# Side-chain swaps in a nanobody against a cytochrome c domain

The target is a cytochrome c domain-containing protein from Zetaproteobacteria.

Target sequence: MKKMMQLGLVISTVLMGATVTYANDAAEGIDAAKLFKKKCAMCHAIDKNKTGPAVKGMNSDSEALRSAITNGQNRMPKFGEKFSAEEIDALVLYIQAQK

Starting nanobody, numbered sequentially along the chain: QVQLVESGGGLVQAGGSLRLSCAASGFTFGLGLMRWYRQAPGKEREWVAAIELLGSETYYADSVKGRFTISRDNAKNTVYLQMNSLKPEDTAVYYCNVLLLQGGGTALNYWGQGTQVTVSA

Predicted starting complex, target first:
């Protein structure tokens, strides 16, 4: 999907504030658990605090999670330029499902 | 198992309104993100709007803000797209989509078959 909000086949998409393109492969899945393990689990565990708070203790509000992942928060770095909008949406769902 | 069925498309004059429906089955509204996309002939499919299936947050592409409203009716397992002030450039096949988290942590997209919207000058 070429980094635009794609969530869709052959689609240009824009998510909140950033230019995002959804490409022709919006039907594919995103392994959010693997993405979390590779990029987030260094600081976040599901059930216990580490460098960052446990997932089960996080604010589960979608806008708060999306903003924290996109823009960073406190000691957490921003991921808005590193993750696609689809990947961020998948991570938000994954975090919410752990609660 | 998951099925999405769009309806409500048709021919309308510029300035007019349509309401699209996406009836969902095969899952319970809970955690998920339902979205509308559209694809005009010869163009890439583009995202239009999204609604979270838990909570009330909605999101819109800049090209439709202020004209389109996404909403849901949980009792009917249905998401709607109210399209007002339609323009010829809104002519497209409109697709419903849902992003759901599966067991094992994979988020999957599911798509409907689409409904045609044609806006005449």
């Amino acid at each position: 999907m070429k980094k635009m909000m794609q969530l869709g086949l052959v689609i240009s998409t824009v998510l909140m504030g950033a230019t995002v393109t959804y490409a022709n492969d919006a039907a594919e899945g995103i392994d959010a658990a693997k993405l979390f393990k590779k990029k987030c689990a260094m600081c976040h565990a599901i059930d216990k605090n580490k460098t960052g708070p446990a997932v089960k203790g996080m604010n589960s509000d979608s806008e708060a999670l999306r903003s924290a992942i996109t823009n960073g928060q406190n000691r957490m770095p921003k991921f808005g330029e590193k993750f696609s909008a689809e990947e961020i949406d998948a991570l938000v769902l994954y975090i919410q499902a752990q609660k | 198992q998951v099925q999405l069925v769009e309806s409500g498309g048709g021919l309308v004059q510029a300035g007019g309104s349509l309401r699209l429906s996406c009836a969902a089955s095969g899952f319970t509204f809970g955690l998920g993100l339902m979205r509308w996309y559209r694809q005009a002939p010869g163009k890439e499919r583009e995202w239009v709007a999204a609604i979270e299936l838990l909570g009330s947050e909605t999101y819109y592409a800049d090209s439709v803000k202020g004209r389109f409203t996404i909403s849901r009716d949980n009792a009917k397992n249905t998401v709607y797209l109210q399209m007002n002030s339609l323009k010829p450039e809104d002519t497209a096949v409109y697709y419903c989509n849902v992003l759901l988290l599966q067991g094992g942590g994979t988020a999957l997209n599911y798509w409907g078959q689409g409904t045609q919207v044609t806006v005449s000058a």

All structures and binding effects described here are predictions drawn from computer models, not measurements.

## Trial 1

The starting nanobody, the first template, receives phenylalanine in place of Gly105 and methionine in place of Asn109, both in CDR3. Gly105 pairs its backbone with target Ala32 and Ala33, while Asn109 touches target Ala27 and hydrogen-bonds to Glu86.

The modelled interaction gets weaker, and no reliable binding arrangement emerges. Added bulk or the loss of a polar group could be responsible.

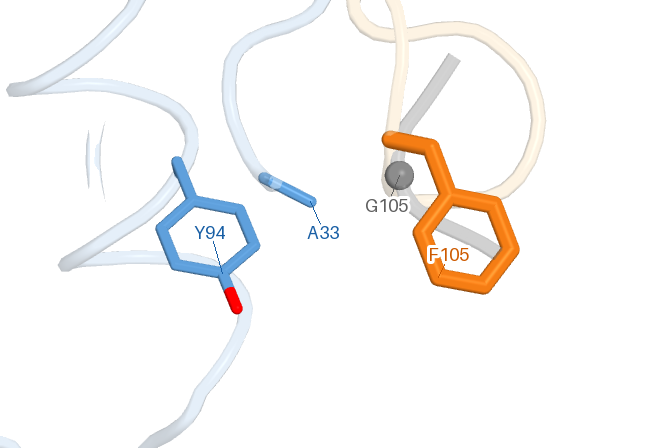
Phenylalanine in place of Gly105 near target Ala33 and Tyr94, with old side chains gray, new ones orange and target residues blue. Here and below, any dashes link polar atoms that lie close in one sampled model; the text follows the consensus of the predictions, so the two can differ.

## Trial 2

The swaps are methionine in place of Leu31, a CDR1 residue resting on target Gln96 and Ala97, and serine in place of the backbone-paired Gly105.

Modelled strength is essentially unchanged, so the template stays. The nanobody shifts, Met31 keeps only target Ala97, and binder Leu101 leaves target Leu93. Ser105 preserves the pairing, which apparently does not require glycine.

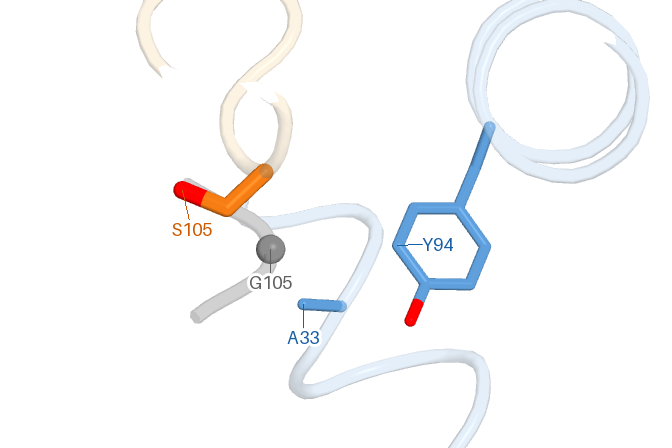
Serine in place of Gly105, beside target Ala33 and Tyr94.

## Trial 3

This trial combines aspartate in place of Gly32, which grazes target Leu93 from CDR1, with phenylalanine in place of Gly105.

The modelled interaction gets much weaker, with no dependable placement of the nanobody. Phe105 again falls under suspicion, though a charge beside a hydrophobic target residue could also be costly.

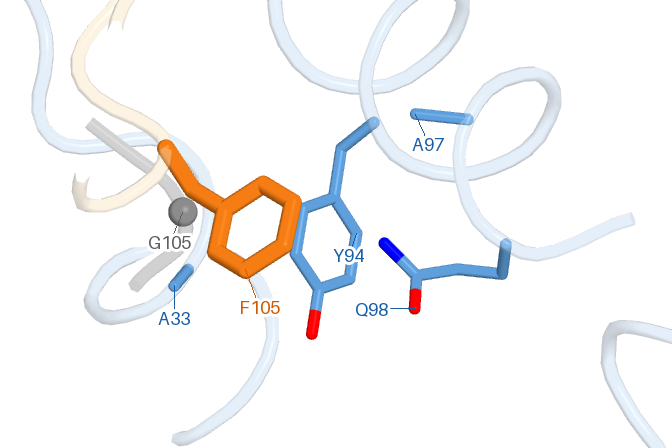
Phenylalanine in place of Gly105, with target Ala33, Tyr94, Ala97 and Gln98.

## Trial 4

CDR2 takes asparagine in place of Glu57, which lies close to the similarly charged target Asp61 and Glu63. CDR3 takes tyrosine in place of Leu99, which packs against target Glu86, Asp89 and Leu93.

The modelled interaction gets stronger, and both swaps enter the template. In a shifted pose, Asn57 hydrogen-bonds to target Asp61. Tyr99 retains the leucine's partners, adds target Ala90 and hydrogen-bonds to the Glu86 backbone. Relief of repulsion and fuller coverage of the target helix may both contribute.

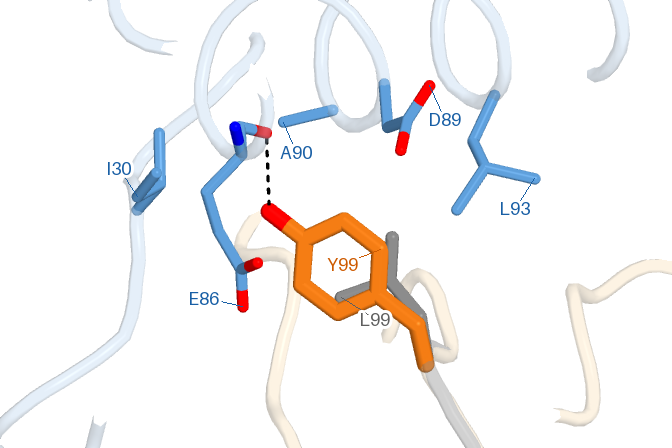
Tyrosine in place of Leu99 among target Ile30, Glu86, Asp89, Ala90 and Leu93, with the old binder laid onto the new pose.

## Trial 5

Next come serine in place of Leu31, now touching target Leu93, Gln96 and Ala97, and arginine in place of Gly105, still paired with target Ala32 and Ala33.

The result is a stronger modelled interaction, and this variant becomes the template. As the pose adjusts, Ser31 hydrogen-bonds to target Gln96. Arg105 keeps the pairing, packs on target Asp31 and Ala33, and forms a salt bridge with the aspartate. Either new polar contact could explain the gain.

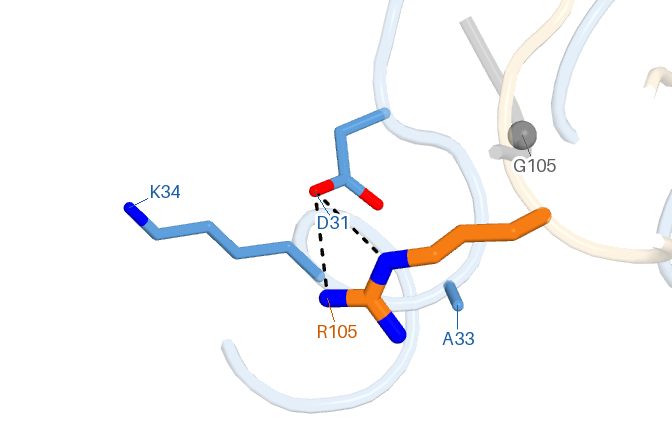
Arginine in place of Gly105, alongside target Asp31, Ala33 and Lys34.

## Trial 6

CDR3 receives glycine in place of Arg105, the partner of target Asp31, and arginine in place of Leu108, which rests on target Gly29.

The modelled interaction weakens, and neither swap is kept. The pose moves, Gly105 offers only backbone pairing, and Arg108 scarcely reaches target Gly29. The relocated charge seems not to compensate for the lost salt bridge and packing.

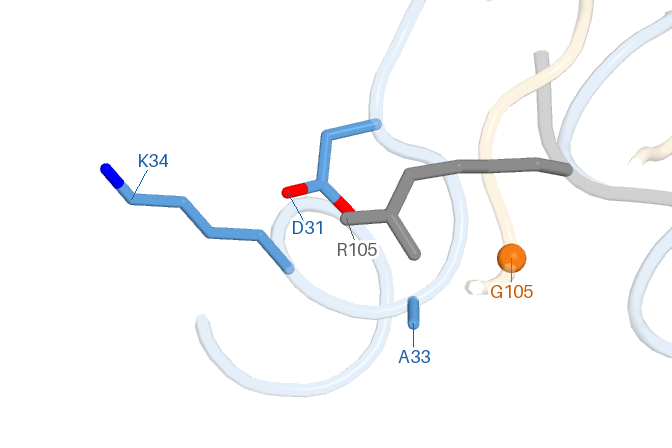
Glycine in place of Arg105, with target Asp31, Ala33 and Lys34.

## Trial 7

The variant carries valine in place of Leu33, a CDR1 residue just brushing target Asp89, and phenylalanine in place of Leu101, which packs on target Leu93 and Tyr94 from CDR3.

A much weaker modelled interaction leaves the template unchanged. Phe101 adds target Ala32 and Ala97, and Val33 meets target Tyr22 and Leu93. However, the nanobody moves, and binder Arg35 and Tyr99 both lose target Glu86. Those anchors probably matter more than the extra packing.

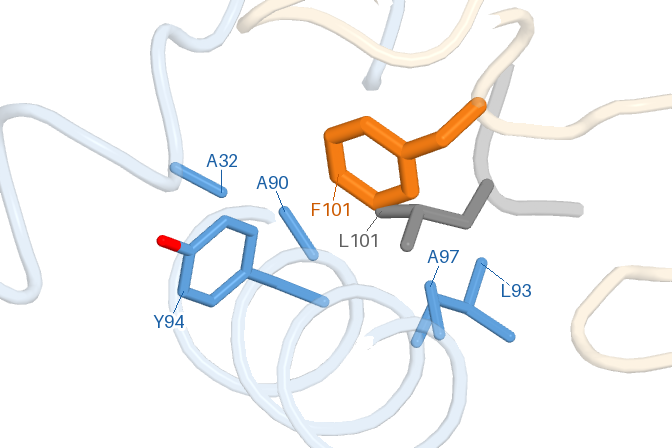
Phenylalanine in place of Leu101, amid target Ala32, Ala90, Leu93, Tyr94 and Ala97.

## Trial 8

This trial puts threonine in place of Ser31, phenylalanine in place of Leu100 and isoleucine in place of Leu101. The serine bonds to target Gln96, Leu100 skims target Leu93, and Leu101 contacts target Leu93 and Tyr94.

The modelled interaction gets weaker, and the variant is set aside. With the pose shifted, Thr31 trades its hydrogen bond for packing on target Leu93, and Phe100 remains peripheral. Ile101 adds target Ala97, and the binder's Gly104 backbone bonds to target Gln98. The lost serine bond may outweigh these additions, but no swap is isolated.

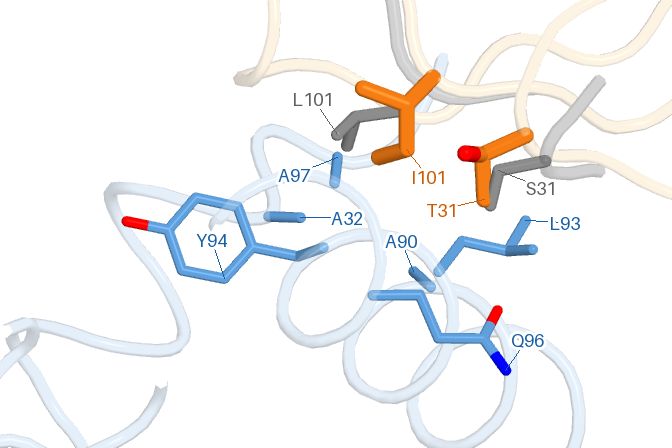
Isoleucine in place of Leu101 and threonine in place of Ser31, with target Ala32, Ala90, Leu93, Tyr94, Gln96 and Ala97.

## Trial 9

The swaps are valine in place of Tyr99, which spans the target helix from Glu86 to Leu93, and lysine in place of Arg105, which bridges to target Asp31.

The modelled interaction becomes far weaker, and the template stands. Val99 reaches only target Asp89 and Leu93, while Lys105 forms no salt bridge. In the altered pose, binder Arg35 and Asn109 lose their bonds to target Glu86, and Arg35 approaches the positive target Arg66. Shrinking residue 99 plausibly unsettles this polar network.

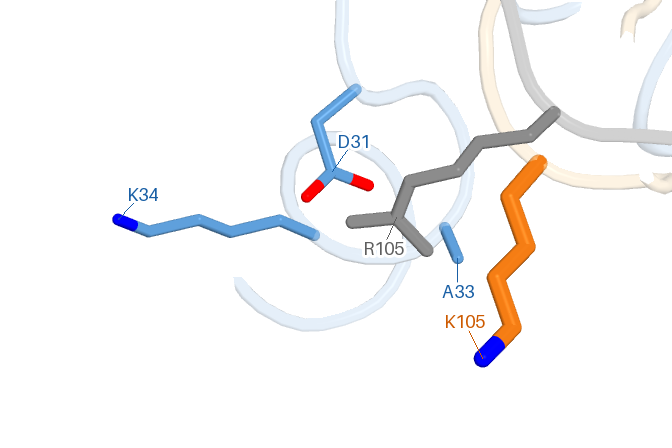
Lysine in place of Arg105, near target Asp31, Ala33 and Lys34.

## Trial 10

CDR2 takes threonine in place of Leu54, which leans on target Gln96, and CDR3 takes isoleucine in place of the salt-bridging Arg105.

Here the modelled interaction is weaker, so both are dropped. Thr54 only grazes target Ser62 and Gln96. Ile105 keeps the backbone pairing and packs on target Ala33 but loses Asp31. Each swap gives up a contact, and either loss could account for the decline.

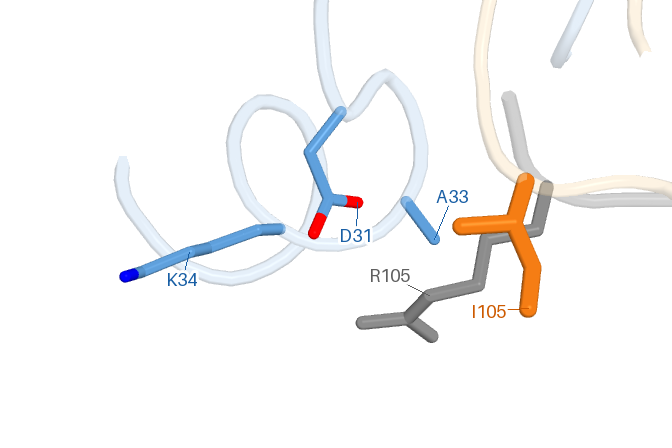
Isoleucine in place of Arg105, beside target Asp31, Ala33 and Lys34.

## Trial 11

The nanobody receives lysine in place of Arg35 and serine in place of Tyr99. Both old residues engage target Glu86, the arginine through a salt bridge and the tyrosine through packing and a bond to its backbone.

The modelled interaction weakens sharply, no credible pose is found, and the variant is discarded. Serine cannot cover the helix as a ring does, and lysine lacks arginine's broad hydrogen-bonding group, so the hold on Glu86 may suffer from both sides.

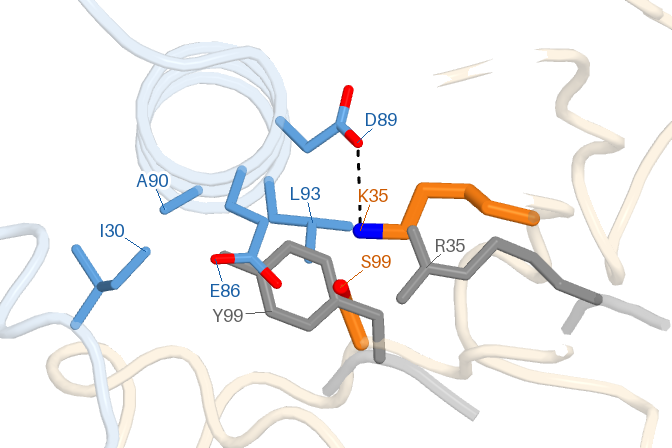
Serine in place of Tyr99 and lysine in place of Arg35, with target Ile30, Glu86, Asp89, Ala90 and Leu93.

## Trial 12

This variant has lysine in place of Gly32, arginine in place of Asn57 and leucine in place of Arg105. The old residues respectively skim target Leu93, hydrogen-bond to target Asp61 and bridge to target Asp31.

The modelled interaction gets much weaker, and the template is retained. Without a trustworthy pose, contacts offer no explanation. As in trial 3, though, a charged residue replaces Gly32, hinting at little tolerance there.

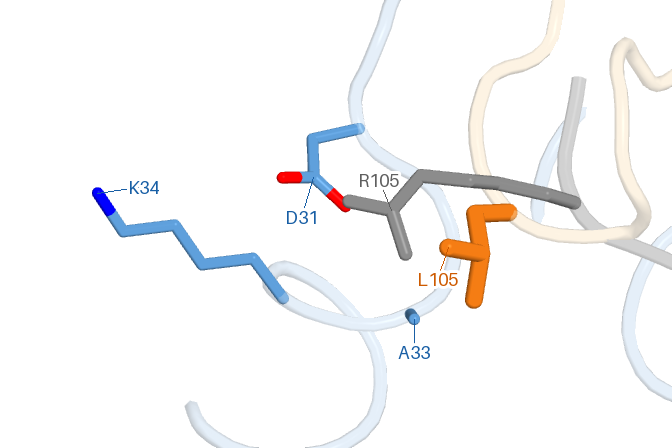
Leucine in place of Arg105, near target Asp31, Ala33 and Lys34.

## Trial 13

CDR3 takes leucine in place of Tyr99, glycine in place of Arg105 and serine in place of Thr106. These residues contact the target's Glu86 helix, Asp31 and Gly29, respectively.

The outcome is a weaker modelled interaction, and nothing carries forward. Leu99 touches only target Asp89 and Leu93, Gly105 lacks the salt bridge, and Ser106 makes only glancing contacts. A new backbone bond between binder Asn109 and target Glu28 apparently cannot offset these losses.

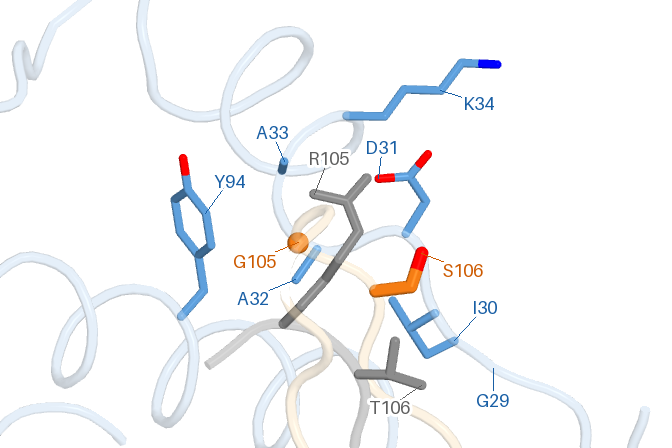
Glycine in place of Arg105 and serine in place of Thr106, with target Gly29 through Lys34 and Tyr94.

## Trial 14

The swaps are proline in place of Phe29, glycine in place of Arg105 and valine in place of Ala107. Phe29, in CDR1, has no steady target partner, and Arg105 bridges to target Asp31. Ala107 pairs its backbone with target Ile30 and packs on Ala90.

The modelled interaction gets stronger, giving a new template with all three swaps. Val107 keeps the alanine's partners, Gly105 retains backbone pairing, and Pro29 makes no lasting contact. Binder Ser31 and Asn109 gain bonds to the backbones of target Leu93 and Glu28, respectively, while some packing by binder Leu101 and Thr106 disappears.

Valine may fit more snugly and favor an extended strand, or proline may stiffen CDR1. In either case, the Arg105 salt bridge is dispensable in this setting.

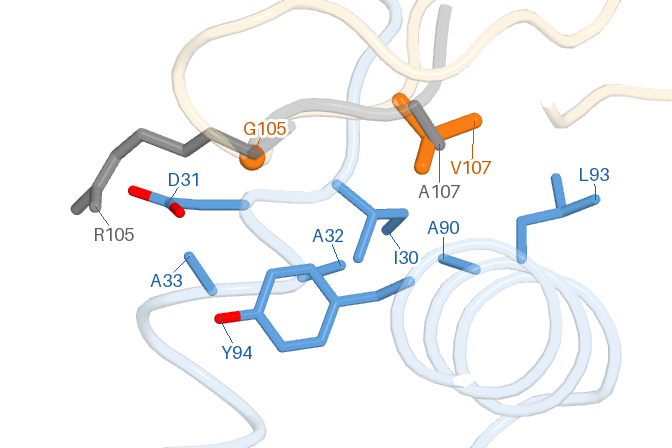
Glycine in place of Arg105 and valine in place of Ala107, with target Ile30 through Ala33, Ala90, Leu93 and Tyr94.

## Trial 15

The template receives methionine in place of Ser31, asparagine in place of Leu33 and tryptophan in place of Gly104. The serine bonds to the target's Leu93 backbone, while the others lightly touch target Asp89 and Ala33, respectively.

The modelled interaction is far weaker and the pose unresolved, so the swaps are dropped. Methionine is tolerated in trial 2, which may point to the other swaps, although here it also removes a hydrogen-bonding hydroxyl.

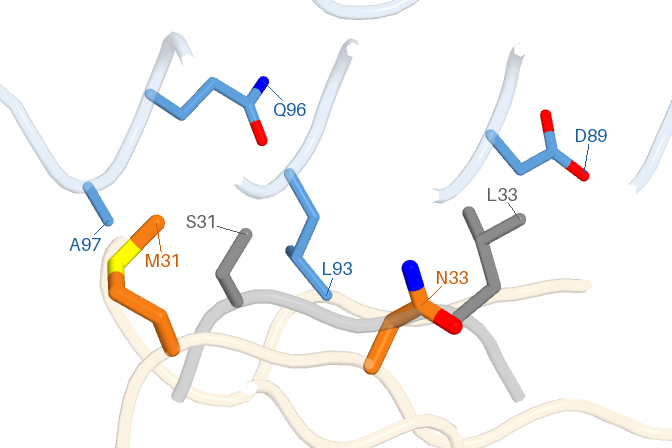
Methionine in place of Ser31 and asparagine in place of Leu33, with target Asp89, Leu93, Gln96 and Ala97.

## Trial 16

CDR3 takes phenylalanine in place of Tyr99, proline in place of Leu108 and serine in place of Asn109. Tyr99 bonds to the target's Glu86 backbone, Leu108 brushes target Glu28 and Gly29, and Asn109 bonds to target Glu28 and Glu86.

The modelled interaction gets weaker, and the template remains. Phe99 keeps the ring's packing and adds target Ile30, but has no hydroxyl to donate a bond. Pro108 is peripheral, and Ser109 loses the asparagine's bonds. Packing alone seems a poor substitute for these polar contacts.

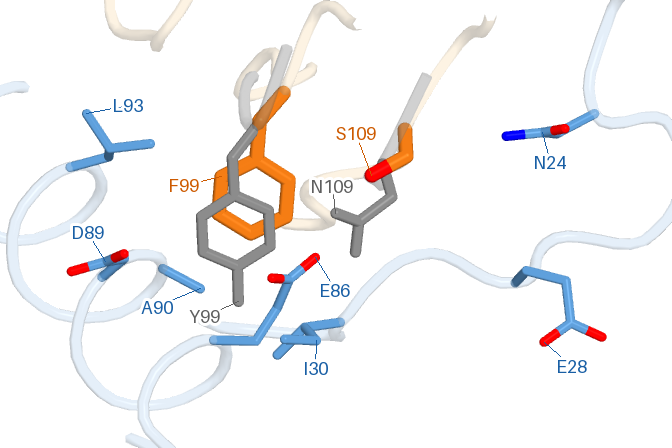
Phenylalanine in place of Tyr99 and serine in place of Asn109, with target Asn24, Glu28, Ile30, Glu86, Asp89, Ala90 and Leu93.

## The best design and what the target favors

The best design comes from trial 14 and differs from the start by Pro29, Ser31, Asn57, Tyr99 and Val107. Its modelled interaction is much stronger than the starting one, and its interface is predicted with moderate confidence.

Final sequence: QVQLVESGGGLVQAGGSLRLSCAASGFTPGSGLMRWYRQAPGKEREWVAAIELLGSNTYYADSVKGRFTISRDNAKNTVYLQMNSLKPEDTAVYYCNVYLLQGGGTVLNYWGQGTQVTVSA

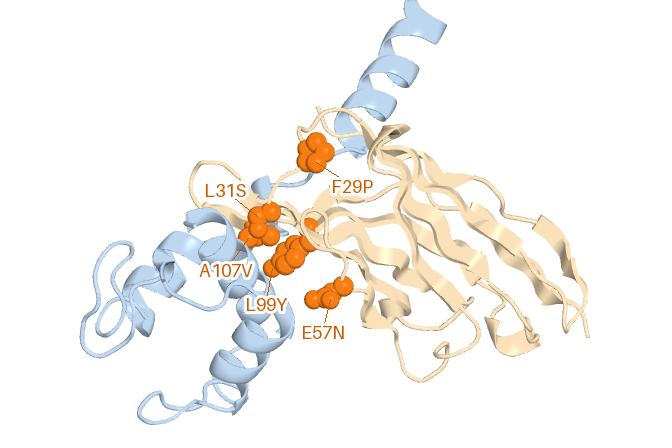
The whole final complex, with the target pale blue, the binder pale orange and side chains that differ from the start as orange spheres.

The predictions favor a CDR3 that pairs its backbone with the target's Glu28 to Ala33 stretch while covering the helix from Glu86 to Tyr94. On the binder, this means tyrosine at 99 for both ring and hydroxyl, Arg35 and Asn109 to hold target Glu86, leucine at 101 against target Tyr94, and compact valine at 107 against target Ala90. Binder position 105 works through its backbone and accepts glycine, serine or arginine. At the margins, the favored designs carry a small hydrogen-bond donor at 31 and a neutral polar residue at 57, near the target's acidic Asp61 and Glu63.

The predictions disfavor designs with a smaller side chain at binder position 99, a charge at 32, large hydrophobic residues at 104 or 105, or extra packing gained at the expense of target Glu86. Because every trial combines swaps, these preferences remain inferences about the individual positions.